# A nanobody against a bacterial zinc ribbon protein

Our target was a putative zinc ribbon domain-containing protein from bacteria, or possibly one domain of it. Its site combined a helical stretch, carrying both hydrophobic and charged side chains, with neighbouring loops. The structures and binding effects you will meet here were all predicted, and none was measured.

The target sequence: MEERKFCQCCGMPLDKPADAGTEANGSPSADYCRYCYQKGAFTAPDATMDDIIAFNLKFNAENGHPFGPQEEAEKMMRSWFPTLKRWQKA

The starting nanobody, 124 residues long: DVQLVESGGGLVHPGGSLRLSCAASGRIFSFYSAGWFRQAPGKDREFVAAIDNIDGSTYYADSVQGRFTISRDNDKNSVYLQMNSLKPEDTAVYYCAAAFRLDQLYSPSGPSYWGRGTQVTVSS

This is the structural model for those sequences.
């Protein structure tokens, strides 16, 4: 098991306390990042998994490919994201 | 993907006020910080105001500080610019913009999405 945690919505690494989202009482989320989850709710509650993957690919293209080449990043997310807590039941 | 549509521009006398609106489409607009730019005839597009998508922090160009207020309504997928004490120098096409980070909204090269613009004319 890797010690590194990832946002269970968008796959963002949760390396620092500031990366975490917030629960309704303000405590840090164990599962979701600050972009995806605030005050106990998703910030984009109607988003689909495809919407999040497309957002991540646009970010990757515009920010120097931190996730690697576009094709490989997409393949990885399409294989990985269905296992994330937000997407498991969809 | 994301489309941004500005409204609320028009003709106003010096000292007057206008409120610009930017309606965003798309289910992931909450992931973007938003801002306003403007472009006067014959000039480069310039930063006006920006607002962070998470904590709502705001930043303004010196030329509009104290007169303009940016705000955001996540429930309506909308961003606003309240413009008070308007001057002829504020005459421009005003553009809504969206970027991954707040600091990308400080220059015209940073935003990922742009609206089509709305004309503001401040004249006697």
């Amino acid at each position: 098991m890797e010690e590194r945690k990832f946002c269970q919505c968008c796959g963002m690494p949760l390396d620092k306390p500031a990366d975490a989202g917030t629960e309704a009482n303000g405590s840090p989320s164990a599962d979701y990042c600050r972009y995806c989850y605030q005050k106990g709710a998703f910030t984009a509650p109607d988003a689909t998994m495809d919407d999040i993957i497309a957002f991540n690919l646009k970010f990757n293209a515009e920010n120097g490919h931190p996730f690697g080449p576009q094709e490989e990043a997409e393949k990885m997310m399409r294989s990985w994201f269905p296992t994330l807590k937000r997407w498991q039941k969809a | 993907d994301v489309q941004l549509v500005e409204s609320g521009g028009g003709l106003v006398h010096p000292g007057g006020s206008l409120r610009l609106s930017c309606a965003a489409s798309g289910r992931i607009f909450s992931f973007y910080s938003a801002g306003w730019f403007r472009q006067a005839p014959g000039k480069d597009r310039e930063f006006v105001a920006a607002i962070d998508n998470i904590d709502g922090s705001t930043y303004y160009a010196d030329s509009v500080q104290g007169r303009f207020t940016i705000s955001r309504d996540n429930d309506k997928n909308s961003v606003y610019l309240q413009m008070n004490s308007l001057k002829p120098e504020d005459t421009a096409v005003y553009y809504c913009a969206a970027a991954f980070r707040l600091d990308q909204l400080y220059s015209p090269s940073g935003p990922s999405y742009w609206g089509r613009g709305t004309q503001v004319t401040v004249s006697s």

Numbering ran sequentially along each chain, without an antibody scheme. A script chose the mutations, and each design was compared with its parent sequence, the best so far. Mutated residues always belonged to the nanobody.

## Around the target's Phe55 and Glu62

We began with Tyr32Gln + Arg101Phe. Tyr32, in CDR1, had rested on the target's Phe55, while Arg101, in CDR3, only grazed its Asn63. The modelled interface deteriorated sharply, and no reliable pose emerged. Losing an aromatic partner for Phe55 was a plausible cause, though either mutation could have contributed.

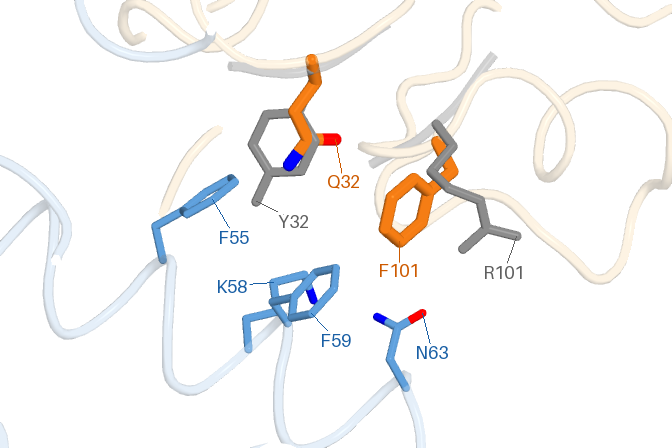
Tyr32Gln + Arg101Phe laid onto the parent's pose near Phe55 and Asn63, with old side chains gray, new ones orange and target residues blue. In every panel, a dashed line is a polar contact in that particular model; the discussion ignores those that don't recur across predictions.

Next came Phe31Leu + Gln104Lys. Phe31 in CDR1 had touched the target's Cys36, Ile52 and Phe55; Gln104 in CDR3 had no steady partner. This time the modelled interface improved, and both mutations were kept. Leu31 lay against Ala44 and Phe55, and Lys104 brushed Asn63, although the binder's Ser30 and Phe100 lost packing on Thr43 and Glu62, respectively. Leucine may have fitted this hydrophobic patch more comfortably, but its effect was not isolated.

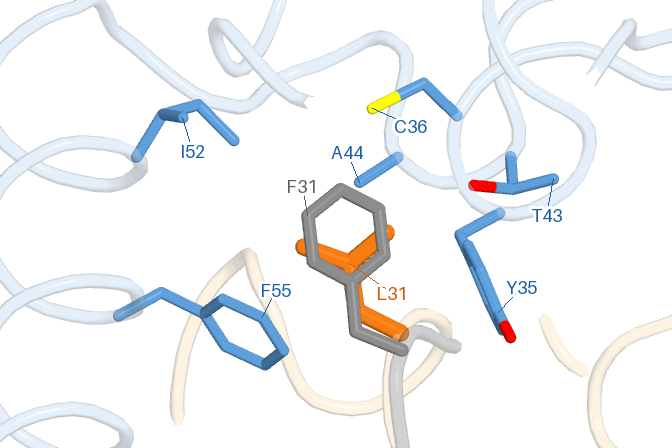
Phe31Leu beside the target's Cys36, Ala44, Ile52 and Phe55.

Ser112Lys replaced a CDR3 serine that hydrogen-bonded to the target's Glu62. The result was a severe deterioration of the modelled interface, with no dependable pose. You might expect lysine to suit a glutamate, but it was perhaps too long, and the target's Lys58 lay nearby.

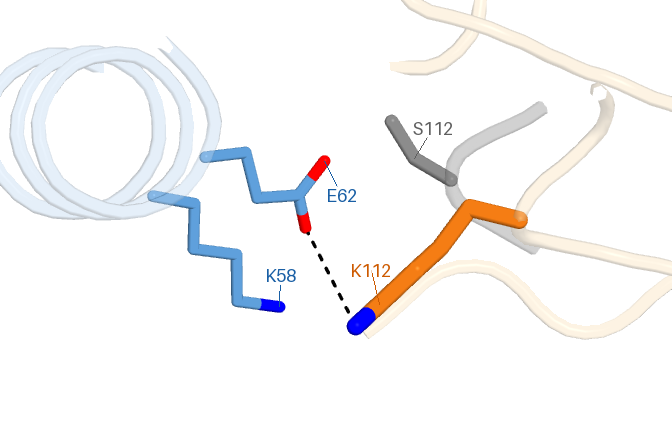
Ser112Lys with the target's Lys58 and Glu62.

Ile28Val trimmed one carbon from a CDR1 residue lying against the target's Asp51. The modelled interface improved, giving us a new parent sequence. Val28 touched Phe55 as well as Asp51, so the shorter branch probably let the loop settle against the helix.

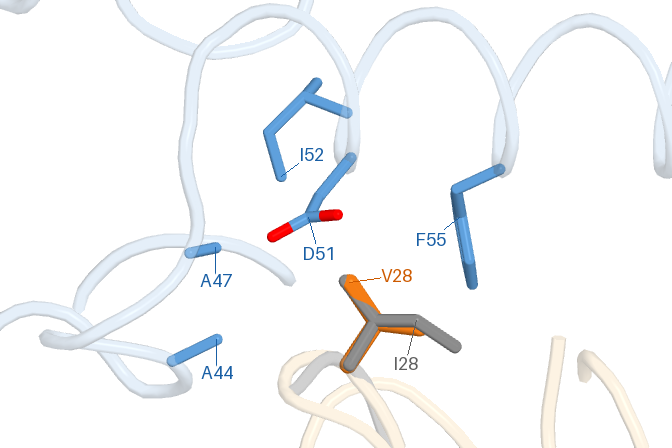
Ile28Val near the target's Asp51 and Phe55.

Tyr32Asp changed, on its own, the tyrosine resting on the target's Phe55. Here the modelled interface deteriorated badly, and the pose became uncertain. Like glutamine earlier, aspartate offered no broad nonpolar surface to cover that ring, which likely explained the loss.

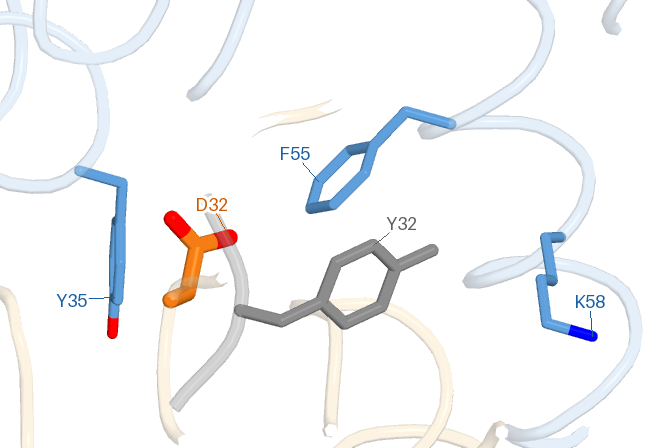
Tyr32Asp laid onto the parent's pose, with the target's Tyr35, Phe55 and Lys58.

With Ser112Trp, the serine bonded to the target's Glu62 became a large aromatic. A steep deterioration of the modelled interface followed, leaving no trustworthy pose. Since neutral tryptophan fared as poorly as lysine, bulk or the missing hydroxyl seemed a better explanation than charge alone.

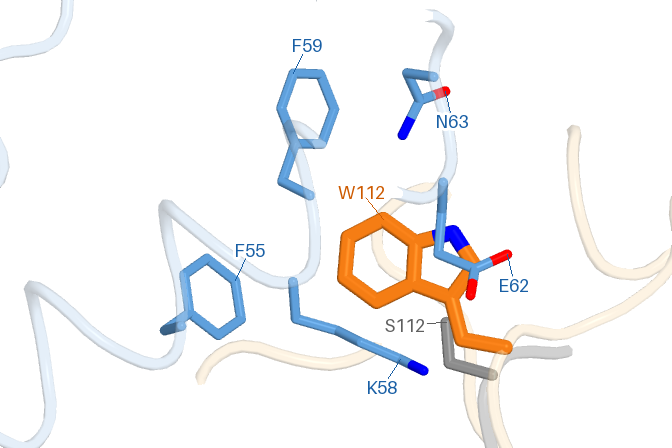
Ser112Trp among the target's Phe55, Lys58, Phe59 and Glu62.

## CDR3 and the contacts on the helix

Ser107Thr + Pro111Val altered two CDR3 residues with no steady target contact. The modelled interface improved, and the pair joined the parent sequence. Neither new residue gained a steady partner, so contacts did not explain the result; an effect on loop shape was one possibility.

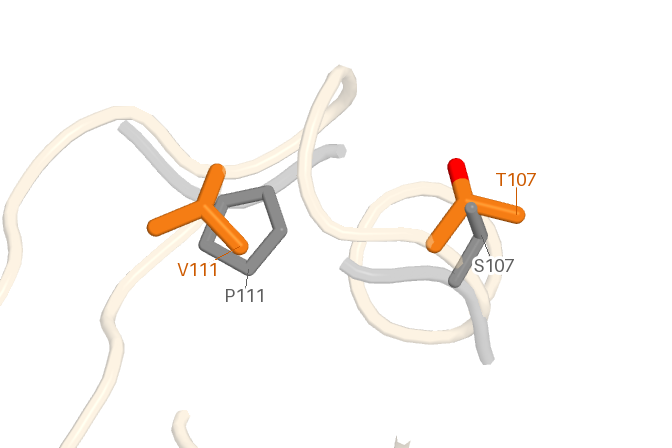
Ser107Thr + Pro111Val, with no target residue close enough to draw.

Then came Val28Ile + Ser30Pro in CDR1. Val28 had touched the target's Asp51 and Phe55, while Ser30 lay against Thr43 and hydrogen-bonded to its backbone. The modelled interface deteriorated. Ile28 no longer reached Phe55, and Pro30 touched Thr43 and Ala44 without the hydrogen bond. Undoing the earlier valine gain probably accounted for at least part of this.

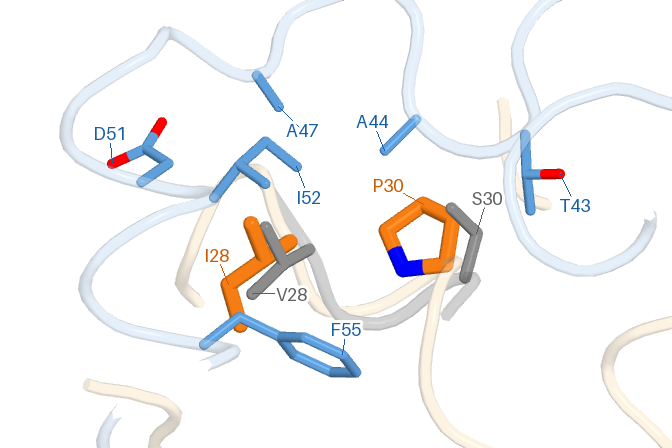
Val28Ile + Ser30Pro near the target's Thr43, Ala44, Asp51 and Phe55.

Val28Phe + Ser112Asn changed both the valine on the target's Asp51 and Phe55 and the serine bonded to Glu62. The modelled interface deteriorated greatly, and the nanobody could not be placed reliably. Both side chains had grown, so crowding at either position was conceivable.

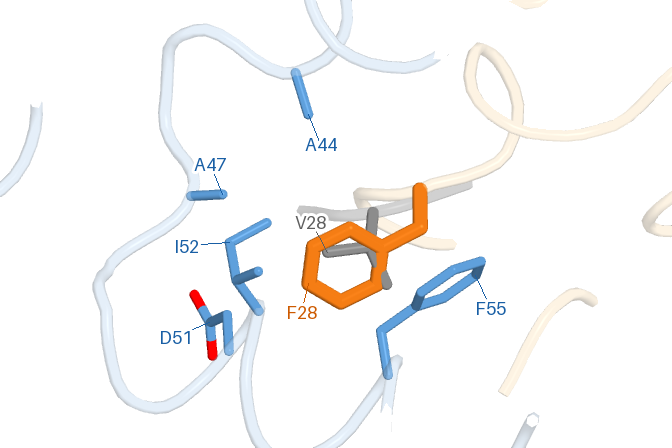
Val28Phe beside the target's Ala47, Asp51 and Phe55.

Leu31Val + Phe100Glu + Arg101Ile + Tyr113Asp spanned two loops. Leu31 by now touched the target's Thr43, Ala44 and Phe55. In CDR3, Phe100 covered Phe55, Lys58 and Phe59, Tyr113 leaned on Lys58, and Arg101 had no steady partner. The deterioration of the modelled interface was large, with no credible pose. Exchanging two rings for acids probably removed important packing, though no single mutation could be blamed.

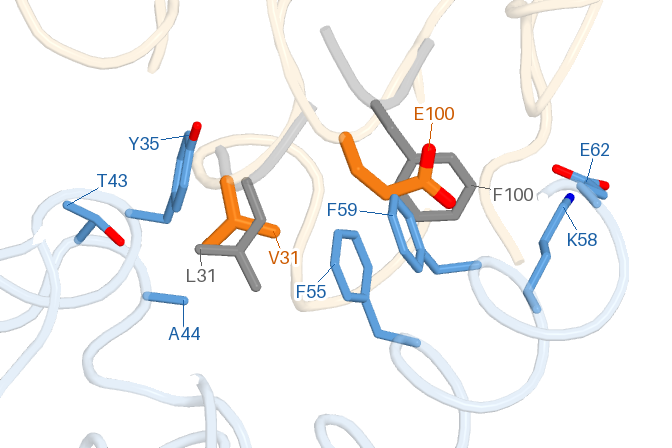
Phe100Glu and Leu31Val with the target's Thr43, Ala44, Phe55, Lys58 and Phe59.

Phe100Tyr + Tyr113Arg changed the ring covering the target's Phe55, Lys58 and Phe59, and the other ring on Lys58. The modelled interface deteriorated markedly. Tyr100 kept both phenylalanine contacts and hydrogen-bonded to Glu62, while Arg113 formed a salt bridge with Glu62. But both lost their packing on Lys58, and Arg113 brought a positive charge close to it. Those costs apparently outweighed the new polar bonds.

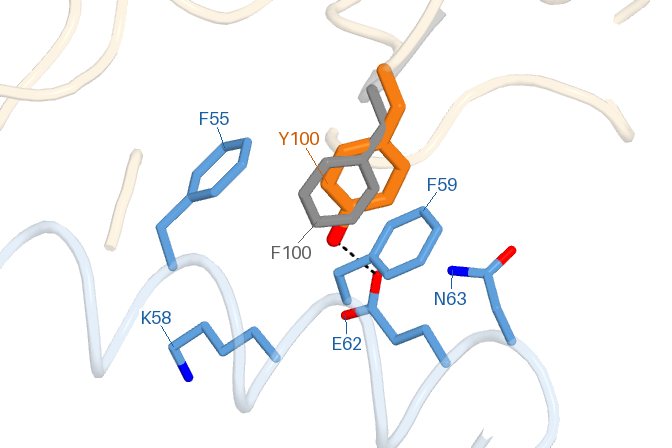
Phe100Tyr beside the target's Phe55, Lys58, Phe59 and Glu62.

Leu31Glu + Ser112Arg introduced charges where leucine had met the target's Thr43, Ala44 and Phe55, and serine had bonded to Glu62. We saw the modelled interface deteriorate heavily, without a reliable pose. Glutamate likely suited the nonpolar patch poorly, and arginine may have been too long.

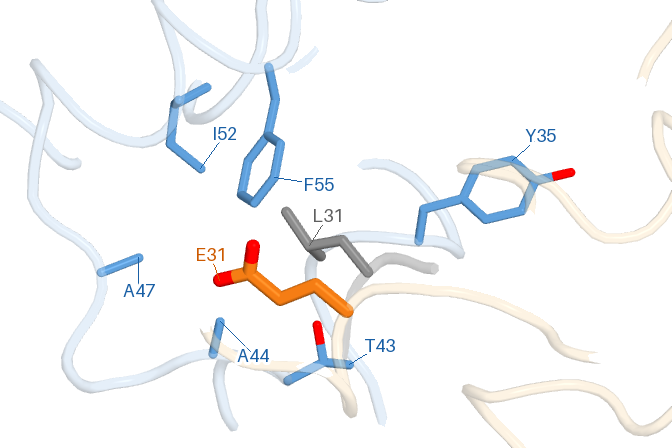
Leu31Glu near the target's Thr43, Ala44 and Phe55.

## From the target's Asp51 to its loops

Arg27Tyr + Leu31Ile + Ile54Met + Phe100Asp involved all three CDRs. Arg27 in CDR1 had lain along the target's Asp46, Ala47 and Asp51, forming a salt bridge with Asp51. Ile54 in CDR2 touched Tyr35, and Leu31 and Phe100 both met Phe55. The modelled interface deteriorated drastically, and no pose was convincing. Removing the bridging charge and the Phe100 ring were both plausible causes.

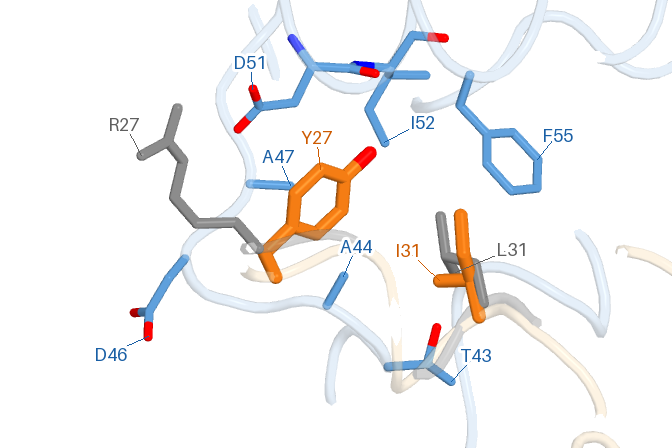
Arg27Tyr and Leu31Ile laid onto the parent's pose near the target's Asp46, Asp51 and Phe55.

In Val28Phe + Ile54Asn + Phe100Arg + Arg101Tyr, the outgoing valine had touched the target's Asp51 and Phe55, the isoleucine Tyr35, and the phenylalanine Phe55, Lys58 and Phe59; the arginine had no steady contact. Again the modelled interface deteriorated severely, leaving the pose unresolved. Possible reasons included crowding at position 28 and a charge replacing the ring at 100.

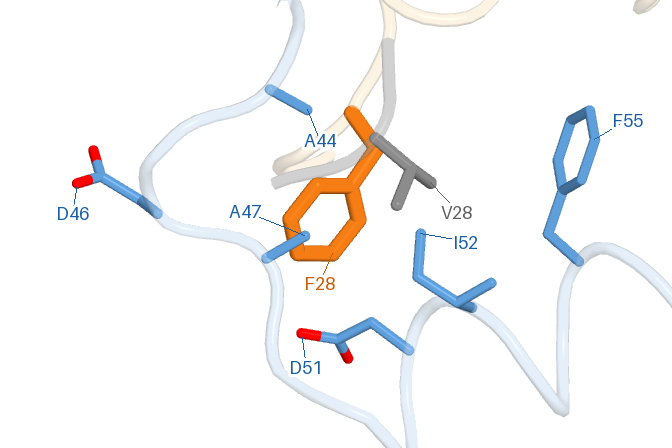
Val28Phe with the target's Ala44, Asp51, Ile52 and Phe55.

Arg27Leu + Tyr113Gln replaced the salt bridge partner of the target's Asp51 and a ring resting on its Lys58. The modelled interface underwent a major deterioration. Leu27 touched only Asp46, and Gln113 scarcely reached Lys58. The binder's Phe100 regained contact with Glu62, but that apparently could not offset the lost charge pair and packing.

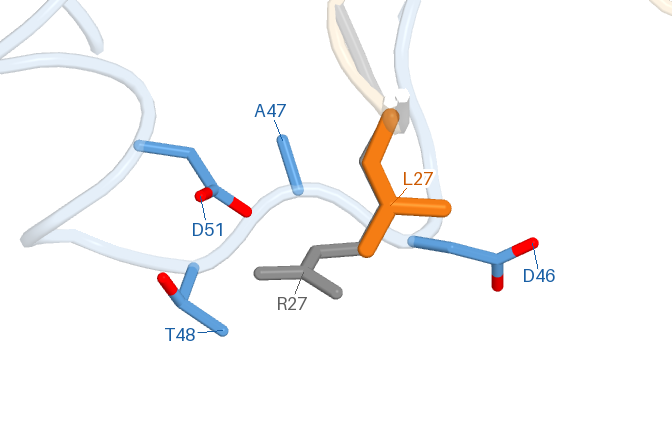
Arg27Leu beside the target's Asp46, Ala47 and Asp51.

Val28Met + Ser30Met + Tyr32Glu + Ser112Asp followed. Val28 and Tyr32 had both touched the target's Phe55, while the serines bonded to the Thr43 backbone and Glu62. The modelled interface deteriorated steeply, with no dependable placement. Among several possible causes, Glu32 could not replace a ring, and Asp112 would be expected to repel Glu62.

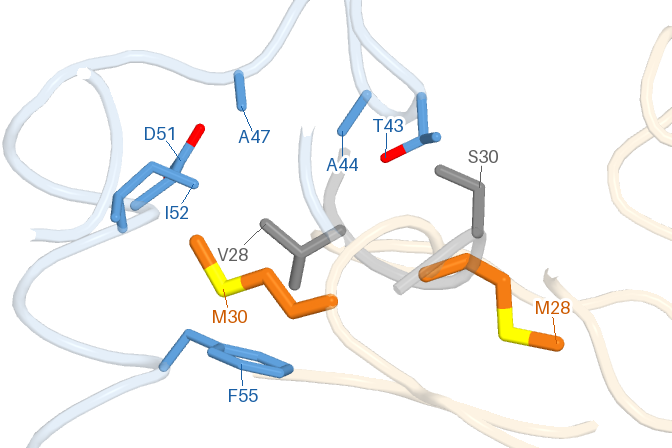
Val28Met and Ser30Met laid onto the parent's pose near the target's Thr43, Asp51 and Phe55.

Arg101Ser + Ser112Ala shortened an arginine with no steady partner and removed the hydroxyl bonded to the target's Glu62. The modelled interface deteriorated, though less than with larger residues at 112. Ser101 made no steady contact, and Ala112 only skimmed Lys58 and Glu62. Alanine probably fitted the space while forfeiting the hydrogen bond, although Arg101Ser may also have mattered.

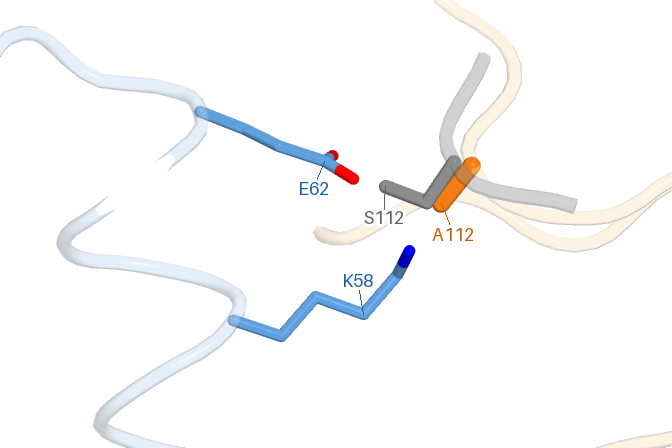
Ser112Ala with the target's Lys58 and Glu62.

Ser30Lys + Asn53Gln + Ile54Val + Ser57Thr changed the serine bonded to the target's Thr43 backbone and three CDR2 residues, of which only Ile54 had a steady partner, Tyr35. The modelled interface improved, and all four were kept. Lys30 gave up the hydrogen bond but lay against Thr43 and Ala44. Gln53 rested on Tyr35 and bonded to its backbone, with a further backbone hydrogen bond to Gln38. Val54 touched Arg34 and Tyr35, while Thr57 had no steady contact. A broader CDR2 grip was the likely benefit, though no mutation was isolated.

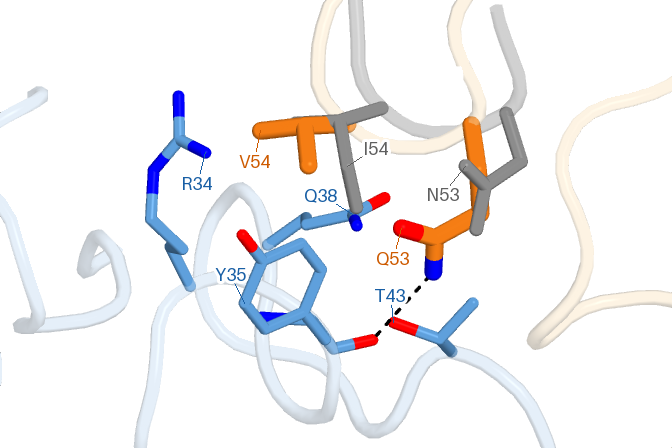
Ile54Val and Asn53Gln against the target's Arg34, Tyr35 and Gln38.

## What this target wanted

That design was the best overall, with a confidently modelled interface greatly improved over the start. It carried Ile28Val + Ser30Lys + Phe31Leu + Asn53Gln + Ile54Val + Ser57Thr + Gln104Lys + Ser107Thr + Pro111Val. Its Arg101 now hydrogen-bonded to the target's Tyr35, and its Lys104 to Asn63.

The final sequence: DVQLVESGGGLVHPGGSLRLSCAASGRVFKLYSAGWFRQAPGKDREFVAAIDQVDGTTYYADSVQGRFTISRDNDKNSVYLQMNSLKPEDTAVYYCAAAFRLDKLYTPSGVSYWGRGTQVTVSS

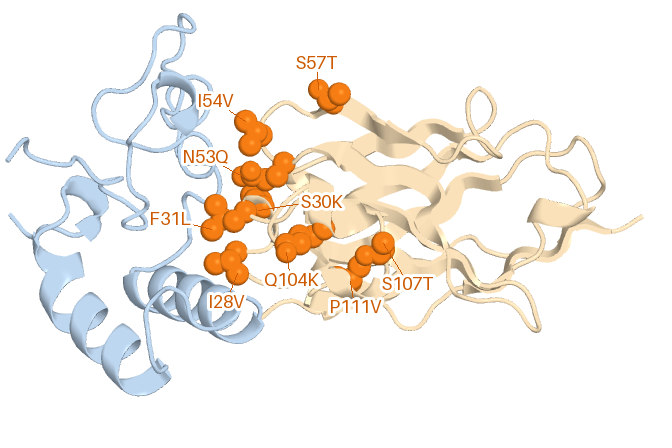
The final complex, with the target pale blue, the nanobody pale orange and side chains differing from the start as orange spheres.

The predictions favored surrounding the target's Phe55 with nonpolar side chains: a compact valine at binder position 28, leucine at 31, and aromatic rings at 32 and 100. Around that core, they favored arginine at 27 for the target's Asp51, tyrosine at 113 against Lys58, and a small serine at 112 bonding to Glu62. Glutamine at 53 and valine at 54 extended the interface over the Tyr35 loop. Many of these preferences rested on combined mutations, so individual contributions remained uncertain.

The predictions disfavored charges in the patch around Phe55, larger residues at 28 or 112, and trading the packing on Lys58 for extra polar bonds.